Antibody recognition of a DUF86 domain-containing protein

The target is a DUF86 domain-containing protein from an unclassified Devosia, possibly a single domain of it, and the binder is an antibody Fv. All structures and binding outcomes here are computed predictions rather than measurements.

Target sequence: MIDERLAVYLDVMKDASAHAMAFVEGLSKDEFLRDEKTKAAVAMCFIRIGEGTARIEQRLPDFIAGHPDWPWNEIRAMRNRSAHDYEQLNFDTIWVTLHTSVPRLYALIDALGPLDPRDHSGS

Starting design: VH: QVQLQQSGAELVKPGASVKLSCTPSGFNSKLFVAQWVKQRPEQGLEWIGRISPLIDDAKYDPKFQGKATITADTSSNTAYLQLSSLTSEDTAVYYCASRDFYPGLSGGLAYWGQGTTVTVSS VL: DIEMTQSPSSLGVSVGEKVTMSCKSSQNLSDDSDGINYLAWYQQKPGQSPKLLIYWASTRDSGVPDRFTGTGSGTDFTLTISSVKAEDLAVYYCQQNYGGPLTFGAGTKLELK

Backbone model:
């Protein structure tokens, strides 16, 4: 049974992960680095993932402790990488993260199954 | 079992238009990106373009701009290929293909539909 | 567009023979930061859809027999079949996934002598 708050935070993180991957689908790294619109879109996705993680850490720390194999340090760092001045972001590192931690995070959340806050609702 | 289900064969006249569809089944992922590939009889493979139904963002090979229009229905995860002003050069099998979701996200086109044959005859 | 050139256009082979085919790209398909070569190989038998064999130049897709080996880097790539079986008679396509419009080679047709 998933806490209603946890379900909301994880759903936002999963959606942001899916969008980030969709935005870069079919791009080379060089194309990504030259694409200012896509870079801005990915940066916003990273902020959303990091904010979800921060809320889980603050309000539901037992979930973090119970899932030590999840890439929490990388997820937290996504927010920090994108919270600074846009011109100072390291998009080489973001590119690597898009192809490593982001797909892994999506898969980990997807494996938990349905995240409906009302998963035992009779509606 | 992942499958890409394509619409049925089309027999059309020169100058007409046709709209082909591709729908994924056997998985429940928003990561589907439909790639459209043309193969004329006894010829090789030509990439037409692709779309992510999630973000509704189509991209094309410049050779097909004006000929092909790629759209998607985000709610059904269905991709469409419309071909306009058909000529005999458009007679071909049209494939829908997609990458593996995980761990092969940046790999090759792991999933292929059965193909839709379009025949343009006068 | 990145141009992909395959050679030879066709090969006559006997069952059990070792076969090598070439794929060359008009530009480097590797990414300096990850070292990945964005090159895929496909097999297409008559009347069938293409089937992915190799991605990232040398990684076999799930279920692909070990007799299929992809090698090469940068602009020069090779597909090798160590001992051809009758079921391997097909057209083989390389395809770059590095960037821009995805492009395929013209194919190498593997035929029985």
């Amino acid at each position: 049974m998933i806490d209603e708050r946890l379900a909301v935070y994880l759903d936002v993180m999963k959606d942001a992960s899916a969008h980030a991957m969709a935005f870069v689908e079919g791009l080379s790294k060089d194309e990504f680095l030259r694409d200012e619109k896509t870079k801005a879109a990915v940066a916003m996705c990273f902020i959303r993932i990091g904010e979800g993680t921060a809320r889980i850490e603050q309000r539901l720390p037992d979930f973090i402790a119970g899932h030590p194999d999840w890439p929490w340090n990388e997820i937290r760092a996504m927010r920090n990488r994108s919270a600074h001045d846009y011109e100072q972001l390291n998009f080489d590192t973001i590119w690597v993260t898009l192809h490593t931690s982001v797909p892994r995070l999506y898969a980990l959340i997807d494996a938990l199954g349905p995240l409906d806050p009302r998963d035992h609702s009779g509606s | 079992q992942v499958q890409l289900q394509q619409s049925g064969a089309e027999l059309v006249k020169p100058g007409a238009s046709v709209k082909l569809s591709c729908t994924p089944s056997g998985f429940n992922s928003k990561l589907f990106v439909a790639q459209w590939v043309k193969q004329r009889p006894e010829q090789g493979l030509e990439w037409i373009g692709r779309i992510s139904p999630l973000i509704d963002d189509a991209k094309y090979d410049p050779k097909f701009q004006g000929k092909a229009t790629i759209t998607a229905d985000t709610s059904s995860n269905t991709a469409y290929l419309q071909l306009s002003s058909l000529t005999s050069e458009d007679t071909a099998v049209y494939y829908c293909a997609s990458r593996d979701f995980y761990p092969g996200l940046s790999g090759g086109l792991a999933y292929w539909g059965q193909g839709t044959t379009v025949t343009v005859s006068s | 567009d990145i141009e992909m050139t395959q050679s030879p256009s066709s090969l006559g082979v006997s069952v059990g023979e070792k076969v090598t085919m070439s794929c060359k790209s008009s530009q480097n398909l590797s990414d300096d930061s990850d070292g990945i070569n964005y090159l895929a190989w496909y097999q297409q038998k008559p009347g069938q859809s293409p089937k992915l064999l190799i991605y990232w130049a040398s990684t076999r897709d799930s279920g692909v027999p070990d007799r299929f080996t992809g090698t090469g880097s940068g602009t020069d790539f090779t597909l090798t079949i160590s001992s051809v079986k009758a079921e391997d008679l097909a057209v083989y396509y390389c395809q770059q996934n590095y960037g821009g419009p995805l492009t395929f080679g013209a194919g190498t047709k593997l035929e029985l002598k």

Numbering runs sequentially along each chain. Binder residues are marked heavy or light, and unmarked residues belong to the target.

The starting design sits across a helical surface and the loop running from Glu25 to Ser28. Heavy Leu31, Leu54, Ile55 and Leu105 cover a stretch of helix from Ala18 to Phe23, while heavy Tyr102 lies against Pro103 and Ala107. Glu25 forms a salt bridge with heavy Arg99 and hydrogen bonds with heavy Gln35 and, through its backbone, heavy Arg50. The light chain meets Ser28 and Glu31. Each mutant is built on the best design so far, and its replacements are kept only if it outranks that design.

1. The first mutant is heavy L54T + heavy R99N + light D31I. Heavy Leu54 rests on Ala18 and His19, heavy Arg99 pairs with Glu25, and light Asp31 grazes Lys29 and Trp95. The combination is predicted to impair binding, and no reliable pose emerges. Giving up both a nonpolar contact and a charge pair could be costly, but the replacements cannot be judged separately.

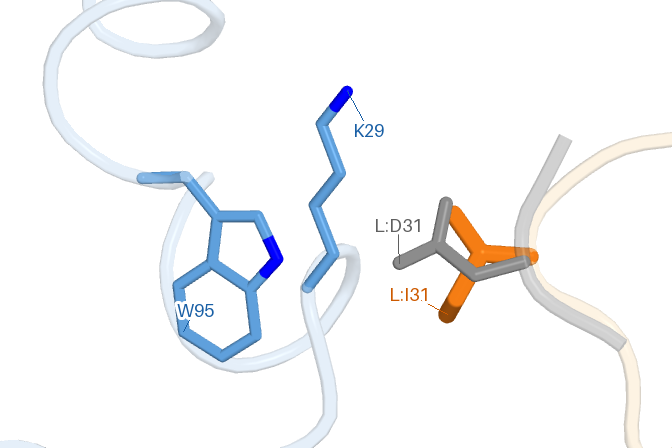
Light D31I near Lys29 and Trp95, overlaid on the earlier pose, with the old side chain gray, the new one orange and target residues blue. Here and below, any dashes link polar atoms that lie close in one sampled model; the text follows the consensus of the predictions, so the two can differ.

2. Heavy R99Q alone replaces the arginine that lies against Glu25 and forms the salt bridge. The result is a predicted loss, with the placement of the antibody left uncertain. Glutamine can donate hydrogen bonds but has no charge, so the acidic Glu25 probably needs a positive partner here.

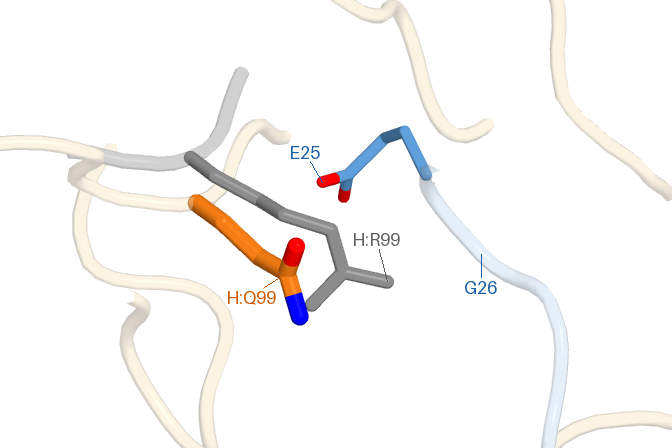
Heavy R99Q with Glu25 and Gly26 of the target.

3. Heavy S52W + light S33T + light G99Y alters residues that only skim the target: heavy Ser52 at Ala22, light Ser33 at Lys29 and Trp95, and light Gly99 at Gly26, Ser28 and Glu31. This mutant is inferior by the score, and the starting design stays. Its pose is too uncertain to read. Large rings in place of serine and glycine may crowd the interface, though neither is tested alone.

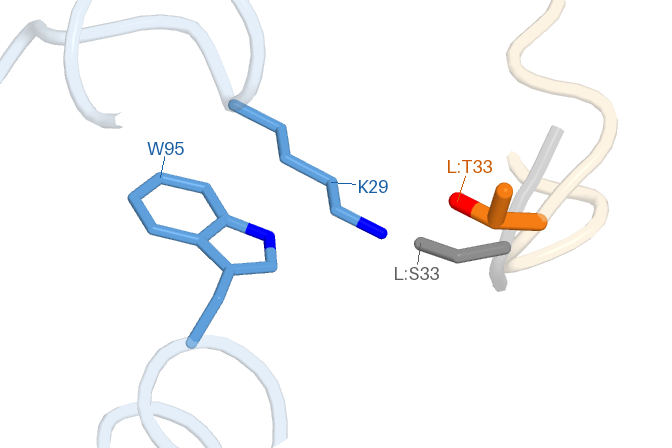
Light S33T beside Lys29 and Trp95, with the mutant superimposed on the earlier pose.

4. In heavy S52F + heavy L105F + heavy S106R, the outgoing heavy Ser52 brushes Ala22, heavy Leu105 lies on Met21, and heavy Ser106 has no steady contact. A large predicted gain makes this the best design so far. Heavy Phe52 covers Ala22 and Glu25, heavy Phe105 meets His99, and heavy Arg106 just reaches Leu27, Ser28 and Trp95. Heavy Tyr102 adds a contact with Arg104, while heavy Gln35 loses its hydrogen bond to Glu25. The larger side chains plausibly bury more surface, but the credit belongs to the set.

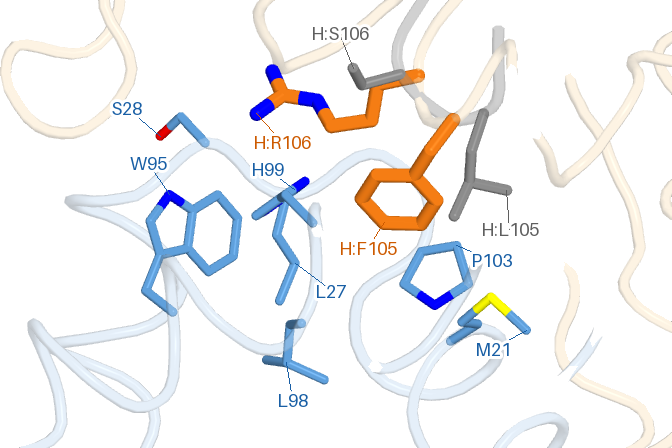
Heavy L105F + heavy S106R among Met21, Leu27, Ser28, Trp95, Leu98, His99 and Pro103.

5. Heavy R106N shortens the side chain that lightly touches Leu27, Ser28 and Trp95. It is expected to reduce affinity, so the arginine is retained. Yet heavy Asn106 makes a hydrogen bond to His99, heavy Arg50 gains a salt bridge with Glu25, and heavy Phe105 reaches Val24. These contacts do not explain the result, although arginine's length or charge may matter.

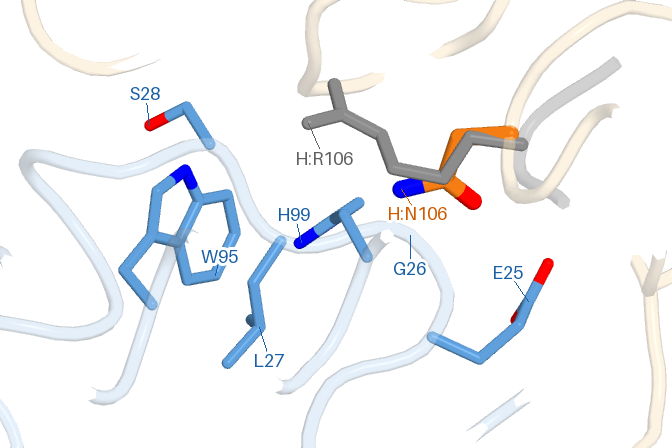
Heavy R106N with the loop from Glu25 to Ser28, Trp95 and His99.

6. Heavy N28F puts an aromatic ring in place of an asparagine in marginal contact with Asp110. The replacement is predicted to be strongly deleterious and yields no dependable pose. A likely reason is that phenylalanine cannot hydrogen-bond to the nearby carboxylate and may screen it from water. Even a faint contact can occupy a sensitive position.

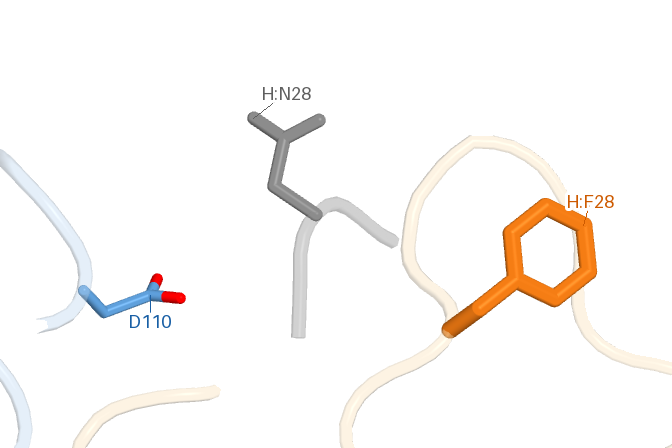
Heavy N28F next to Asp110, with the mutant placed on the earlier pose.

7. Light G99P replaces the glycine that skirts Gly26, Ser28 and Glu31. The mutant ranks below the best design so far, a predicted loss. Light Pro99 still grazes Gly26 and Ser28, but light Tyr98 shifts from Ser28 to Gly26 and the backbone of Leu27. Heavy Phe105 leaves His99, while heavy Arg50 gains a salt bridge with Glu25. Proline restricts the backbone and may force a less favorable fit.

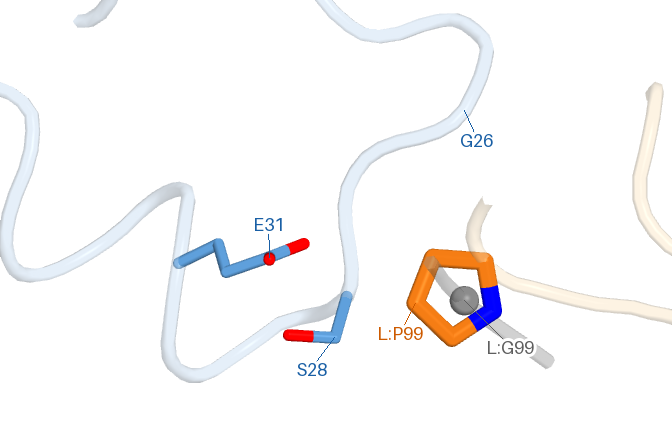
Light G99P alongside Gly26, Ser28 and Glu31.

8. Heavy L31Y + heavy V33I + light S33R enlarges side chains already in contact. Heavy Leu31 sits against Ala18, Met21 and Tyr106, heavy Val33 against Glu25, and light Ser33 against Lys29. Binding is predicted to be greatly impaired, and the antibody finds no convincing position. Crowding is one possible cause and repulsion between the new arginine and Lys29 another.

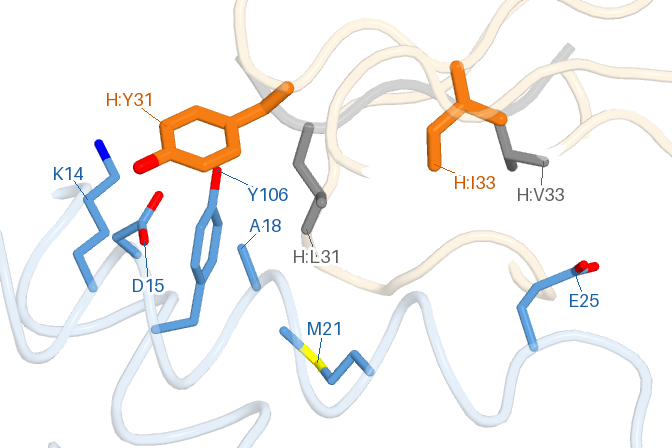
Heavy L31Y + heavy V33I with Lys14, Asp15, Ala18, Met21, Glu25 and Tyr106.

9. Heavy F52T exchanges the ring lying over Ala22 and Glu25 for a small, branched side chain. This is expected to enhance affinity, and the mutant becomes the best design so far. Heavy Thr52 keeps only the Ala22 contact, and heavy Tyr102 loses Arg104. The contacts alone do not account for the improvement, but threonine may cover the alanine adequately while leaving Glu25 more room. A replacement inherited from a successful set can thus still be bettered.

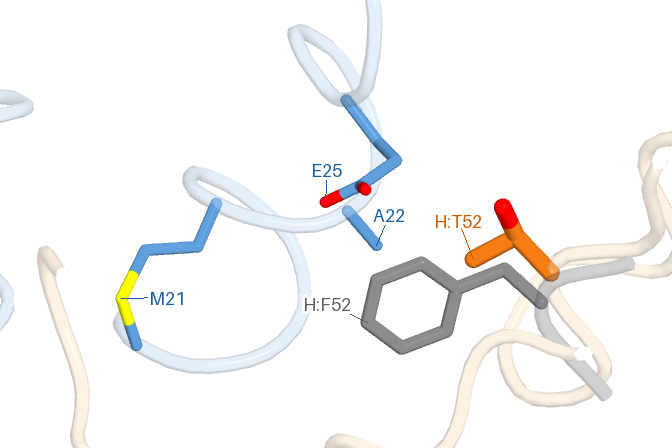
Heavy F52T beside Met21, Ala22 and Glu25.

10. Heavy D100H + light D34I removes two aspartates, neither in steady contact with the target. The pair is predicted to be beneficial, and both are carried forward. Light Ile34 settles on Val96 and His99, whereas heavy His100 makes no lasting contact. Heavy Tyr102 regains Arg104, heavy Phe105 reaches Pro103, and heavy Arg106 hydrogen-bonds to His99. Isoleucine suits the nonpolar valine better than a carboxylate would, but an indirect contribution from the histidine cannot be excluded.

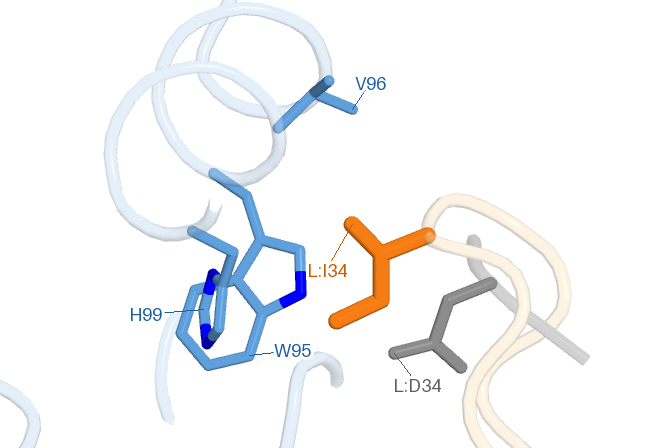
Light D34I with Trp95, Val96 and His99.

11. The next mutant is heavy L31N + heavy V33L + light I34V. Heavy Leu31 contacts Ala18, Met21 and Tyr106, heavy Val33 contacts Glu25, and light Ile34 contacts Val96 and His99. By the score, the mutant is inferior. Heavy Leu33 and light Val34 preserve their contacts, but heavy Asn31 only brushes Ala18 and Tyr106. Nearby, heavy Lys30 loses Asp15 and Ala18, and heavy Asn28 no longer rests on Tyr106. Despite new light-chain contacts with Lys29 and His99, the pattern suggests that losing the leucine loosens this heavy-chain loop, though that replacement is not isolated.

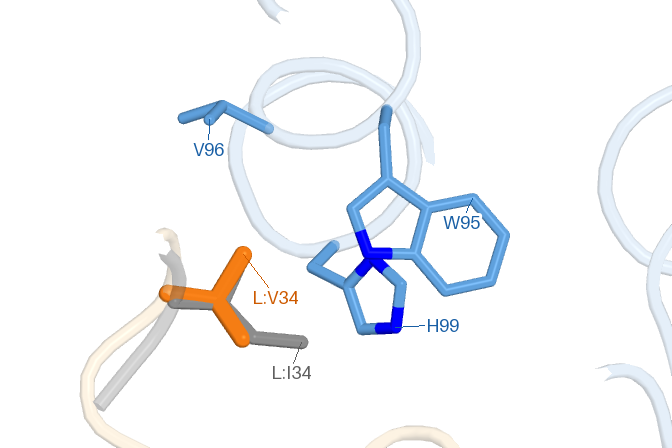
Light I34V near Trp95, Val96 and His99.

12. Heavy T52R introduces a long, charged side chain where threonine rests on Ala22. A large loss is predicted. Heavy Arg52 hydrogen-bonds to the backbone of Phe23 and lies against Glu25, but heavy Arg50 loses its packing on Glu25, heavy Lys30 leaves Ala18, and the bond from heavy Asn28 to Asp110 disappears. Accommodating the arginine seems to disturb the surrounding fit, consistent with the earlier preference for threonine over phenylalanine.

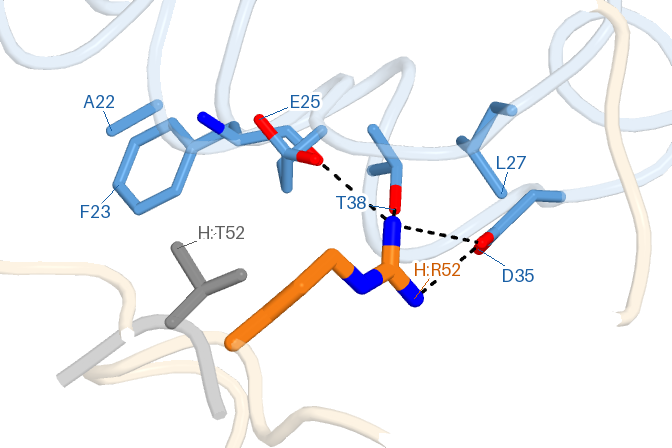
Heavy T52R with Ala22, Phe23, Glu25, Leu27, Asp35 and Thr38, the earlier binder overlaid on the new pose.

13. Heavy T52D + heavy I55P + heavy R99K changes the threonine on Ala22, the isoleucine on Ala22 and Phe23, and the arginine paired with Glu25. The set is expected to reduce affinity sharply. Heavy Lys99 maintains the salt bridge, but heavy Asp52 and Pro55 make no steady contact. Heavy Lys30 switches from Asp15 to Asp11, heavy Asn28 loses Tyr106, and heavy Leu31 and Leu54 pick up His19 and Phe23, respectively. Uncovering Ala22 and shifting along the helix may be responsible, so lysine itself remains unjudged.

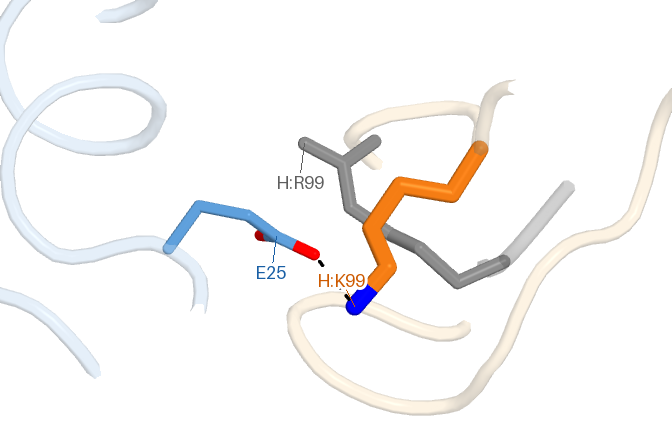
Heavy R99K and Glu25 of the target.

14. Light Y98E substitutes an acidic side chain for the tyrosine lying against Ser28. The replacement is predicted to be neutral, and tyrosine stays. Light Glu98 keeps that contact and adds a backbone-to-backbone hydrogen bond with Ser28. Heavy Phe101 gains Met21, and heavy Arg106 bonds to the backbone of Val24. The aromatic ring appears dispensable here.

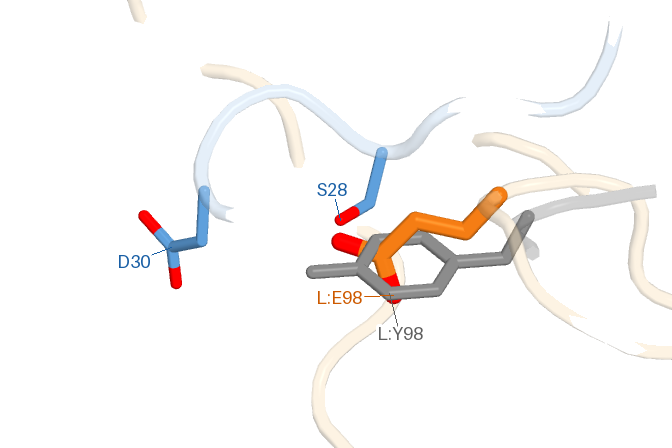
Light Y98E with Ser28 and Asp30.

The best design overall is mutant 10, which carries heavy S52T + heavy D100H + heavy L105F + heavy S106R + light D34I. It is far superior to the start by the score, and its interface is modelled with confidence.

Final design: VH: QVQLQQSGAELVKPGASVKLSCTPSGFNSKLFVAQWVKQRPEQGLEWIGRITPLIDDAKYDPKFQGKATITADTSSNTAYLQLSSLTSEDTAVYYCASRHFYPGFRGGLAYWGQGTTVTVSS VL: DIEMTQSPSSLGVSVGEKVTMSCKSSQNLSDDSIGINYLAWYQQKPGQSPKLLIYWASTRDSGVPDRFTGTGSGTDFTLTISSVKAEDLAVYYCQQNYGGPLTFGAGTKLELK

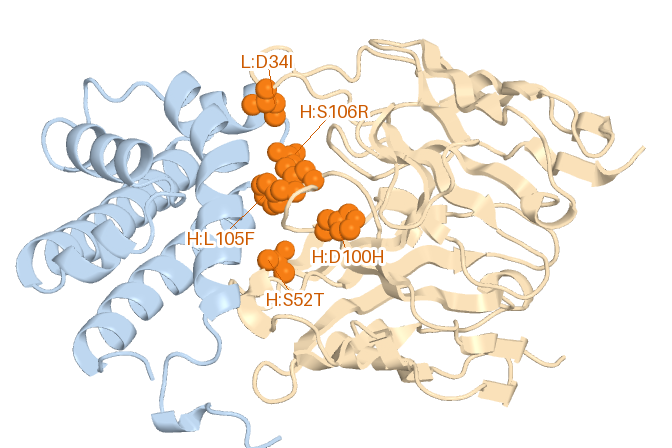
The final complex, with the target pale blue, the binder pale orange and side chains that differ from the start as orange spheres.

The predictions favor nonpolar cover for the target's helices. Heavy Leu31, Leu54 and Ile55 lie along the stretch from Ala18 to Phe23, with a compact threonine at heavy 52 on Ala22. The rings of heavy Phe101, Tyr102 and Phe105 spread over Met21, Val24, His99 and the surface from Pro103 to Ala107, and light Ile34 extends the cover to Val96. Support for many of these comes from modelled contacts and combined replacements.

Single replacements point more directly to the polar positions. They favor a positive side chain at heavy 99 for Glu25, asparagine over phenylalanine at heavy 28 near Asp110, and arginine over asparagine at heavy 106, where it finally bonds to His99 and the backbone of Leu27. Light 98 accepts either tyrosine or glutamate. The predictions argue against removing the charge at heavy 99, placing long or bulky residues at heavy 52, putting proline at light 99, and accepting a new hydrogen bond at the expense of the surrounding fit.